The starting design was a 94-residue minibinder set against an antibiotic biosynthesis monooxygenase from Alphaproteobacteria.

Target sequence: MKKVTNLAFIRAQAGRSAELGERLRRLAARSRREPGCRSYDLHRADDDADLWMLYETWHSAADRQAHYASAHLRAFIAEAPFLVEGPLDLRGFTPSLPLDRVRGRRLLSGLAARH

Starting binder sequence: MEKIYNGNGVEMEISEDSSGDKTIELTFKKGTSEEEIKEVAKEALKELLPGDKNLAELFLDAILEMAKRYFEEGEDLTVYLRKRSSLFFSFTKR

Structure prediction before any mutation:
């Protein structure tokens, strides 16, 4: 099964960024305990104290679907309309073939660098 | 394709921009039954999230919770659902 990735961009309502961050930290901590979760990392934008980002990786698409059924995510989504400004921007990704691994070219290009 | 659904206090409008991205606007007047909200919201989420059953159920539950809270305050609920190359979901207060 292929590993899958989510990026979620979440903007806090004015004055609610600290509270949103607290809720997102709780969400992340619980999500990391899911058997299918490889990572669930919370970031805040360097240039915008109201903009948060979640970087999630899952062992499979099925594991990501199980996350969508979780009680802790449901609890966050129920609060989101009161903390979040604008849309929840959720983007899913599947691994792409790395350029440096196409055709095994390190054996050709002599690049000892590992990937 | 734009569609307008009008029932007892429920409206659904679908729009599509030049890039093929769809937005569905749902308006539920206060007092709309949970069953009617489920029916209309399920259709909208199925349109935007085919094959993402658990994600669709998650957002359906959020819509129902928001409707309860807004109706208790005497407010109608308007929900904007949009799908692009990624998934967007936002609530808007009336």

All structures and binding effects described here, however plausible, were computed rather than measured.

The binder's second helix lay along a helical stretch of the target. Binder Asn54 and Leu55 met target Tyr68, binder Leu58 and Phe59 rested on target Ile77, and binder Met66 and Arg69 reached target Pro81 and Phe82, respectively. Alongside, the binder's fifth strand paired with a target strand, its Leu87 and Phe89 making backbone hydrogen bonds to target Leu90 and Leu88. Each step edited the best binder so far, called the parent, and was judged against it.

The first step made E65V and M66S, and the short version was likely better binding. On the second helix, Glu65 had only grazed target Ala78, whereas valine packed against it, and serine kept methionine's contact with target Pro81. A compact nonpolar group plausibly suited the alanine better than a carboxylate, though the edits were not tested separately. Both were kept.

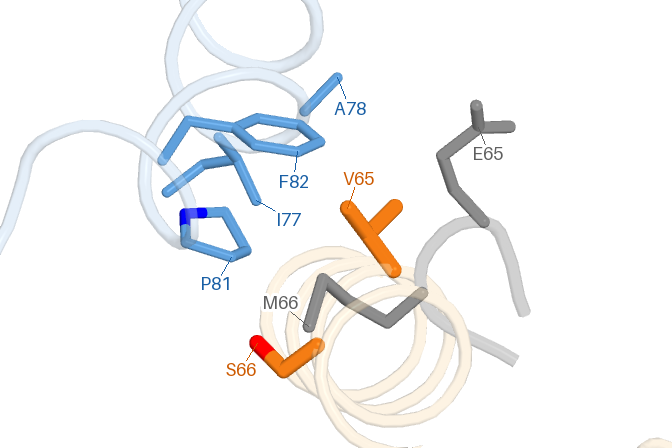
E65V and M66S, with old side chains in gray, new ones in orange, and target Ile77, Ala78, Pro81 and Phe82 in blue. Each close-up shows one of several predicted models, with close polar atoms joined by dashes; some don't hold up in repeat predictions, and the text doesn't count them.

A62Y was predicted to improve binding greatly. The alanine, midway along the second helix, had scarcely reached target Ile77. Tyrosine spanned target Ile77, Ala80, Pro81 and Leu88, while binder Val65 gained contact with target Phe82. The large ring probably filled a nonpolar space between the target's helix and strand. It joined the parent.

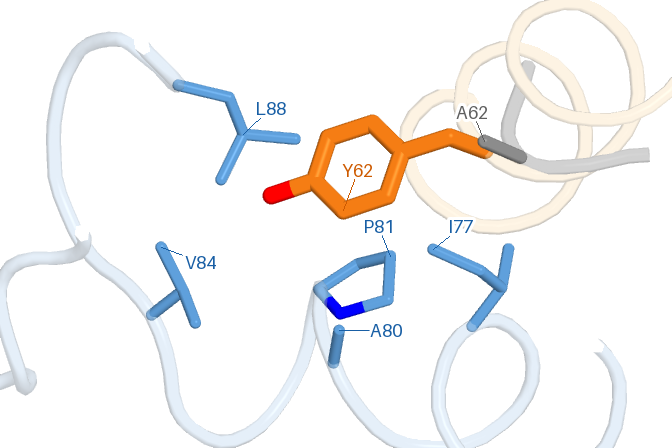
A62Y among target Ile77, Ala80, Pro81 and Leu88.

L58F with Y62Q seemed, in the modelling, to hurt binding badly. In the parent, Leu58 had rested on target Leu73, Arg74 and Ile77, next to the patch under binder Tyr62. The variant could not be placed reliably, so its contacts were unknown. Trading the ring for a polar amide was a plausible cause, and both edits were dropped.

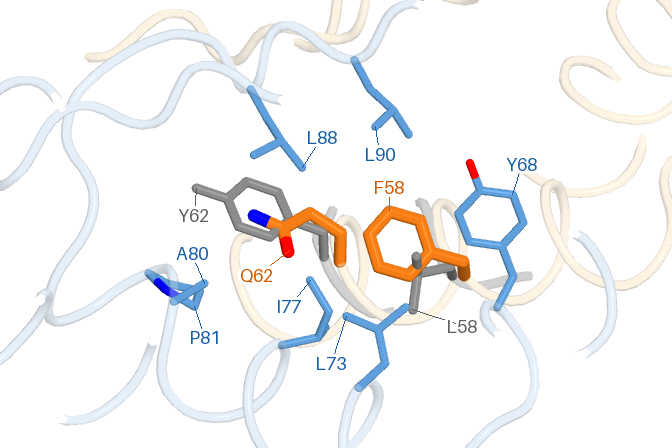
L58F and Y62Q with target Leu73, Ile77, Pro81 and Leu88.

For L55E and L58V, the short version was likely no change in binding. Glutamate held on to target Tyr68 but lost leucine's contact with target Leu90, which binder Phe59 picked up. Valine stayed on target Arg74 and Ile77 and exchanged Leu73 for Tyr68. Binder Asp52 lost its hydrogen bond to target Gln65. The shifts may have balanced out, and the parent stood.

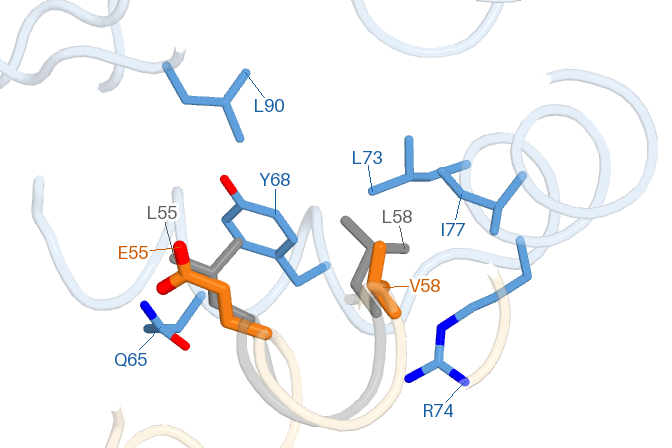
L55E and L58V near target Tyr68, Leu73, Ile77 and Leu90.

L87I had essentially no effect on predicted binding. This fifth-strand position lost its backbone hydrogen bond to target Leu90, and binder Arg84 came near the similarly charged target Arg91. Both changes looked unfavorable, so the contacts did not explain the even result. The edit was not adopted at this step.

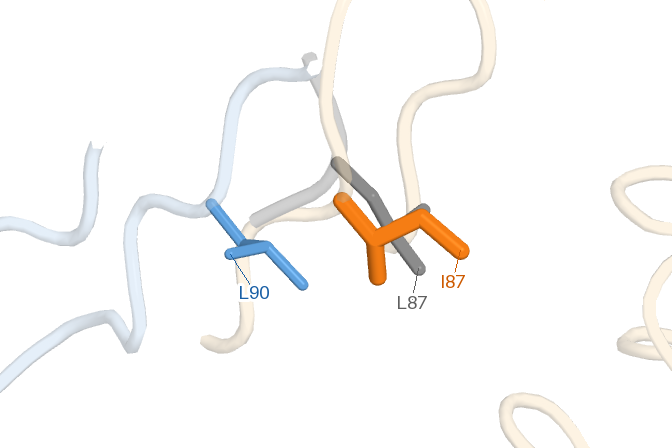
L87I beside target Leu90.

Together, L58I, Y62D and S86M appeared to hurt modelled binding severely. The old side chains had covered the target surface around Ile77 and, from a binder loop, touched target Arg91. No dependable arrangement emerged for the new ones. Burying aspartate's charge on nonpolar surface would be costly, although the other edits may have contributed. None was kept.

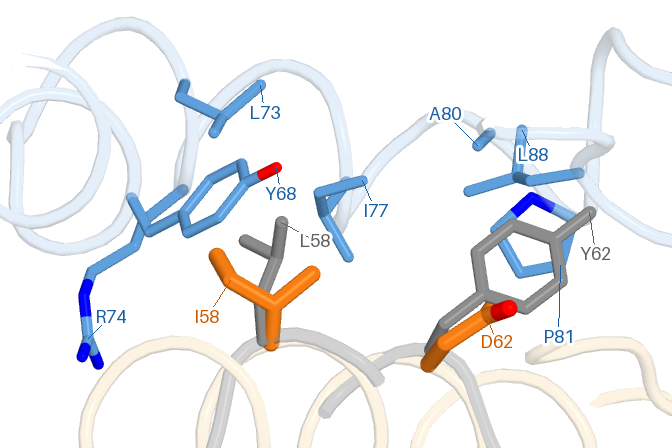
Y62D and L58I with target Leu73, Ile77, Pro81 and Leu88.

The short version for Y62A and F88E was likely much worse binding. Alanine removed the ring that had bridged target Ile77 and Leu88, and glutamate put a charge where phenylalanine had lain on target Pro87. The complex could not be modelled with confidence. Since earlier designs had docked with Ala62, F88E may have added to the damage. The parent was retained.

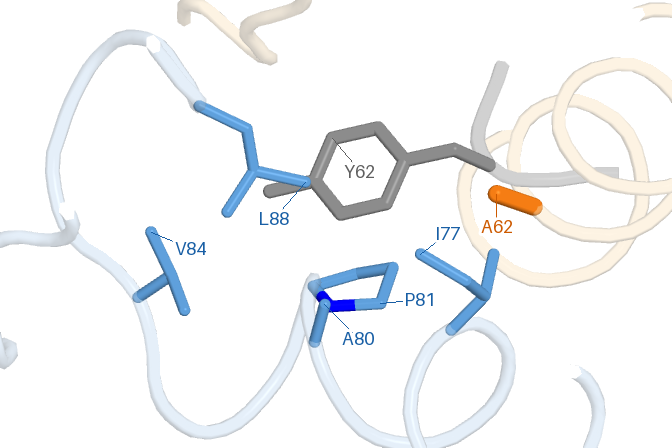
Y62A facing target Ile77, Ala80, Pro81 and Leu88.

D61L with S90D improved predicted binding. On the binder helix, Asp61 had formed a salt bridge with target Arg74; leucine instead packed against that arginine and target Ile77. On the strand, aspartate sat more closely on target Pro87 than serine had. Exposed salt bridges often contribute little because water competes for both charges, so the added packing may have outweighed the loss. Both edits went forward.

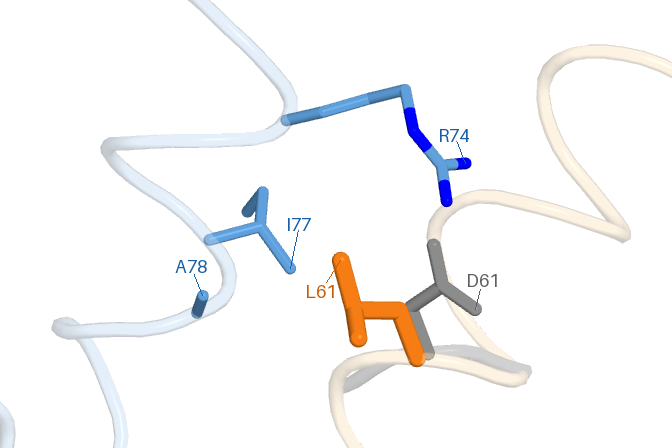
D61L beside target Arg74, Ile77 and Ala78.

R69K and F89I seemed to help computed binding. Lysine gave up arginine's hydrogen bond to the backbone of target Pro81 but lay against both Pro81 and Phe82. Isoleucine kept the backbone bond to target Leu88 and added packing there, perhaps because its branched shape suited a strand. Binder Ser85 gained a hydrogen bond to target Gly92 and binder Ser86 met target Leu90, while binder Val65 left target Phe82. The pair entered the parent.

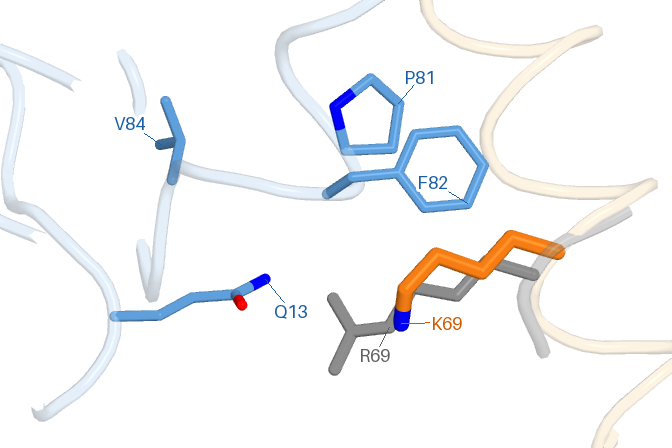
R69K near target Pro81, Phe82 and Val84.

For D52K, N54M and F88M, the forecast was likely no change in binding. The first two edits, around the start of the binder's second helix, removed hydrogen bonds to target Gln65, though Met54 packed on target Gln65 and Tyr68. Binder Met88 covered target Pro87 and Asp89 as phenylalanine had. Those hydrogen bonds appeared replaceable, but the edits were set aside.

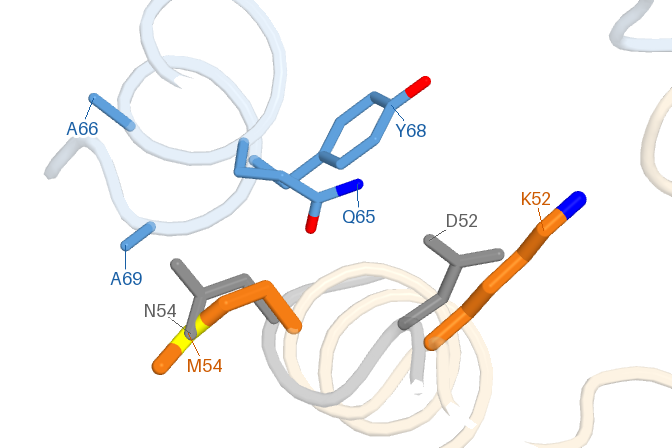
N54M and D52K near target Gln65, Tyr68 and Ala69.

V65L, S66A and I89V weakened predicted binding. Leucine kept valine's contact with target Ala78 but lost Pro81, which binder position 66 only brushed before and after. On the strand, Val89 lost both the backbone bond and the packing that isoleucine had made with target Leu88. Either site could have accounted for the decline, and the parent stayed.

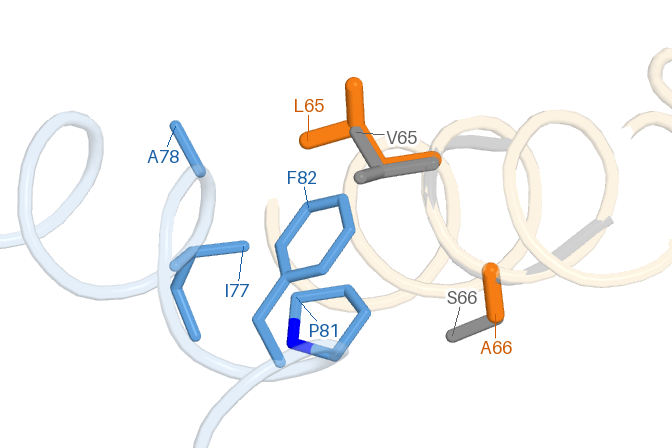
V65L and S66A with target Ala78, Pro81 and Phe82.

L55D with I89F seemed to hurt binding in the prediction. Aspartate touched target Tyr68 but, unlike leucine, not Leu90, and the restored phenylalanine hardly met target Leu88. Binder Phe59 also lost target Leu88, and binder Asp52 its bond to target Gln65. Thinner packing on the target's strand leucines was a reasonable explanation. Neither edit was kept.

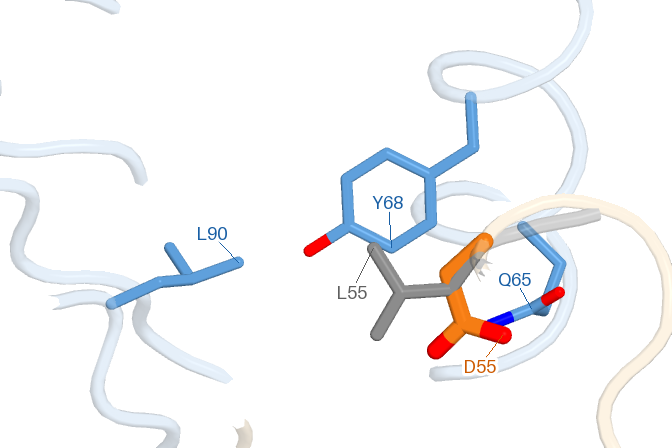
L55D near target Gln65, Tyr68 and Leu90.

In short, L55Q and L58F likely made binding worse. Glutamine stayed on target Tyr68 and gained a backbone hydrogen bond with target Gln65, but lost Leu90. Phenylalanine exchanged target Arg74 for Tyr68. Binder Glu57 formed a salt bridge with that arginine, while binder Phe59 left target Leu88. The new polar contacts apparently did not repay the disturbed packing, and the pair was discarded.

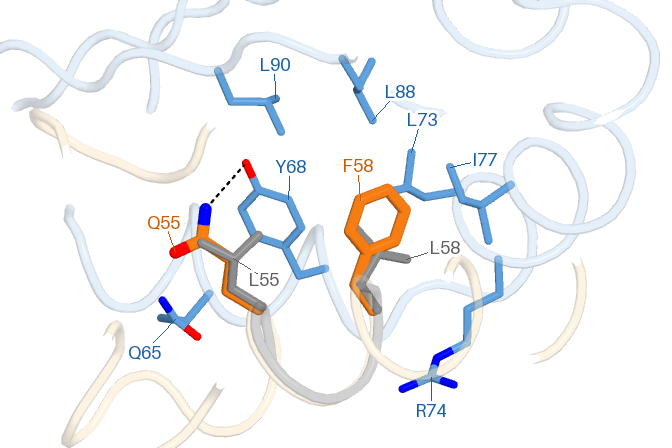
L58F and L55Q among target Gln65, Tyr68, Arg74 and Ile77.

D52Y and N54Y left predicted binding about the same. Both positions lost their hydrogen bonds to target Gln65, although the backbone of binder Gly51 supplied another. Binder Tyr54 lay on target Tyr68 and Ala69 much as asparagine had. This end of the interface seemed to accept large rings without rewarding them, and the parent was unchanged.

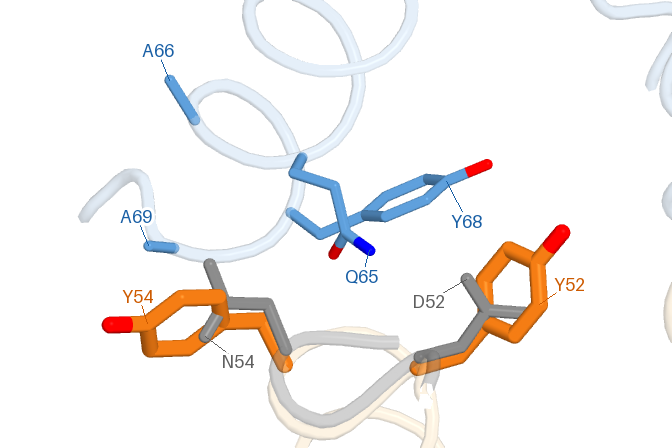
N54Y and D52Y near target Gln65, Tyr68 and Ala69.

D52S with F88M seemed not to matter for modelled binding. Serine only skimmed target Gln65, where aspartate had made a hydrogen bond, and methionine again stood in for phenylalanine on target Pro87 and Asp89. This suggested that binder position 88 did not require an aromatic ring. Neither edit went forward.

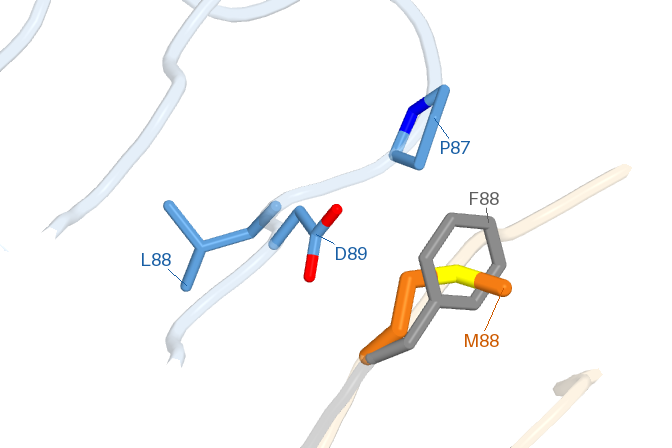
F88M beside target Pro87, Leu88 and Asp89.

The short version for D52M, R84G and L87I was likely better binding. Methionine lost aspartate's bond to target Gln65, binder loop position 84 had no lasting target contact in either form, and isoleucine this time preserved the backbone bond to target Leu90. Binder Ser86 gained a hydrogen bond to target Asp89 as binder Ser85 lost its own to target Gly92. Removing the arginine may have avoided the repulsion from target Arg91 suggested by L87I alone, but the contacts gave no clear explanation. All three edits were kept.

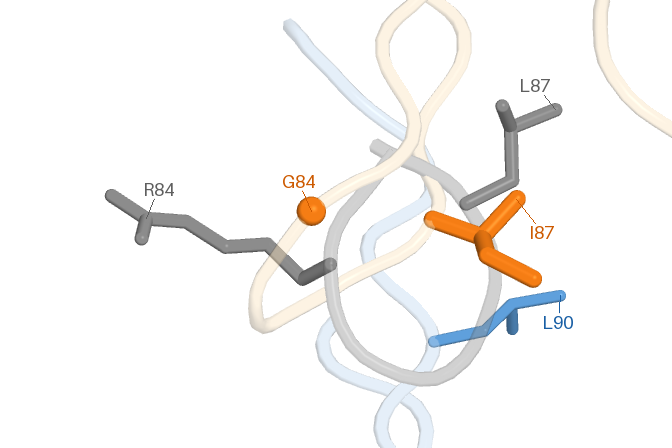
L87I and R84G with target Leu90.

I37V and K53P had no appreciable effect on computed binding. Position 37, in the binder's first helix, made no steady contact with the target, and position 53, at the start of the second, only brushed target Gln65 either way. Proline is often tolerated in a helix's first turn. The parent stood.

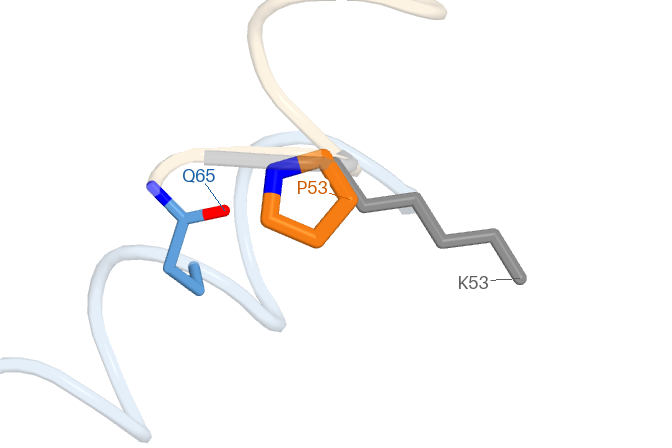
K53P near target Gln65.

L61R seemed not to matter for predicted binding. Arginine lost leucine's contact with target Ile77 and brought a positive charge close to target Arg74, yet still packed against it. Its long carbon chain may have partly substituted for leucine, though the contacts alone suggested a loss. Leucine remained.

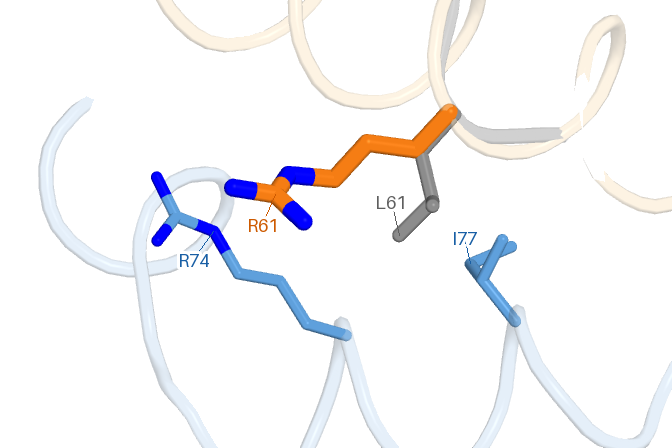
L61R beside target Arg74 and Ile77.

For D21N and T78V, the short version was likely no change in binding. These positions, in the binder's third and fourth strands, had no sustained contact with the target before or after, which fitted the result. They were not carried forward.

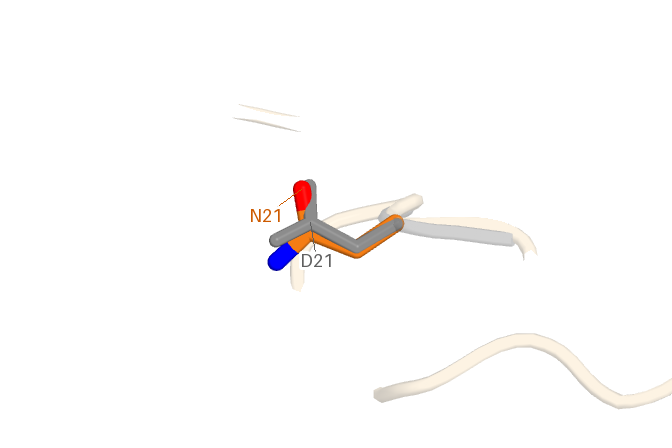
D21N, with no target residue close enough to draw.

The best design overall was therefore the parent formed by D52M, R84G and L87I, which also carried E65V, M66S, A62Y, D61L, S90D, R69K and F89I. It was predicted to bind far better than the start, with a confidently modelled interface.

Final binder sequence: MEKIYNGNGVEMEISEDSSGDKTIELTFKKGTSEEEIKEVAKEALKELLPGMKNLAELFLLYILVSAKKYFEEGEDLTVYLRKGSSIFIDFTKR

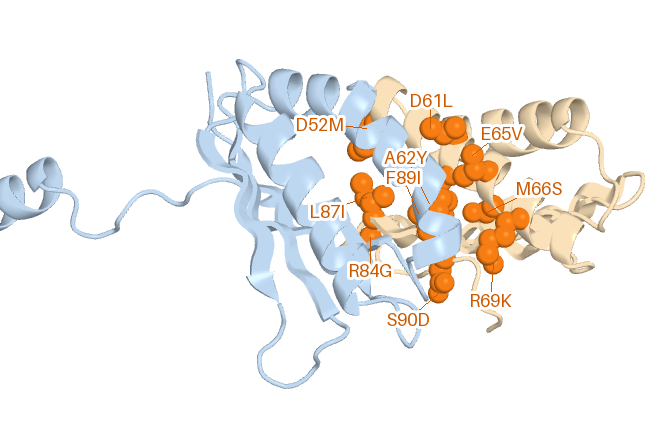
The whole final complex, with the target pale blue, the binder pale orange, and side chains that differ from the start as orange spheres.

The predictions favored a binder that covered the target's nonpolar surface around Ile77, Pro81 and Leu88 while pairing with its strand. The clearest preference was for a large ring at binder position 62: tyrosine gave a large gain alone, and every variant that removed it, always alongside other edits, fared far worse. Around it, the favored helix carried leucines at 55 and 58, a side chain able to pack on target Arg74 at 61, valine at 65 and lysine at 69, although most of these were tested only in combination.

On the binder strand, the predictions favored backbone hydrogen bonds from positions 87 and 89, with isoleucine at 89 and phenylalanine or methionine at 88. Binder positions 52 to 54 tolerated varied chemistry, and their hydrogen bonds to target Gln65 seemed dispensable. The changes to avoid were small or polar nonaromatic replacements for binder Tyr62 and, less certainly, a charge at 88, phenylalanine at 58, and combinations that loosened the packing on target Leu88 and Leu90.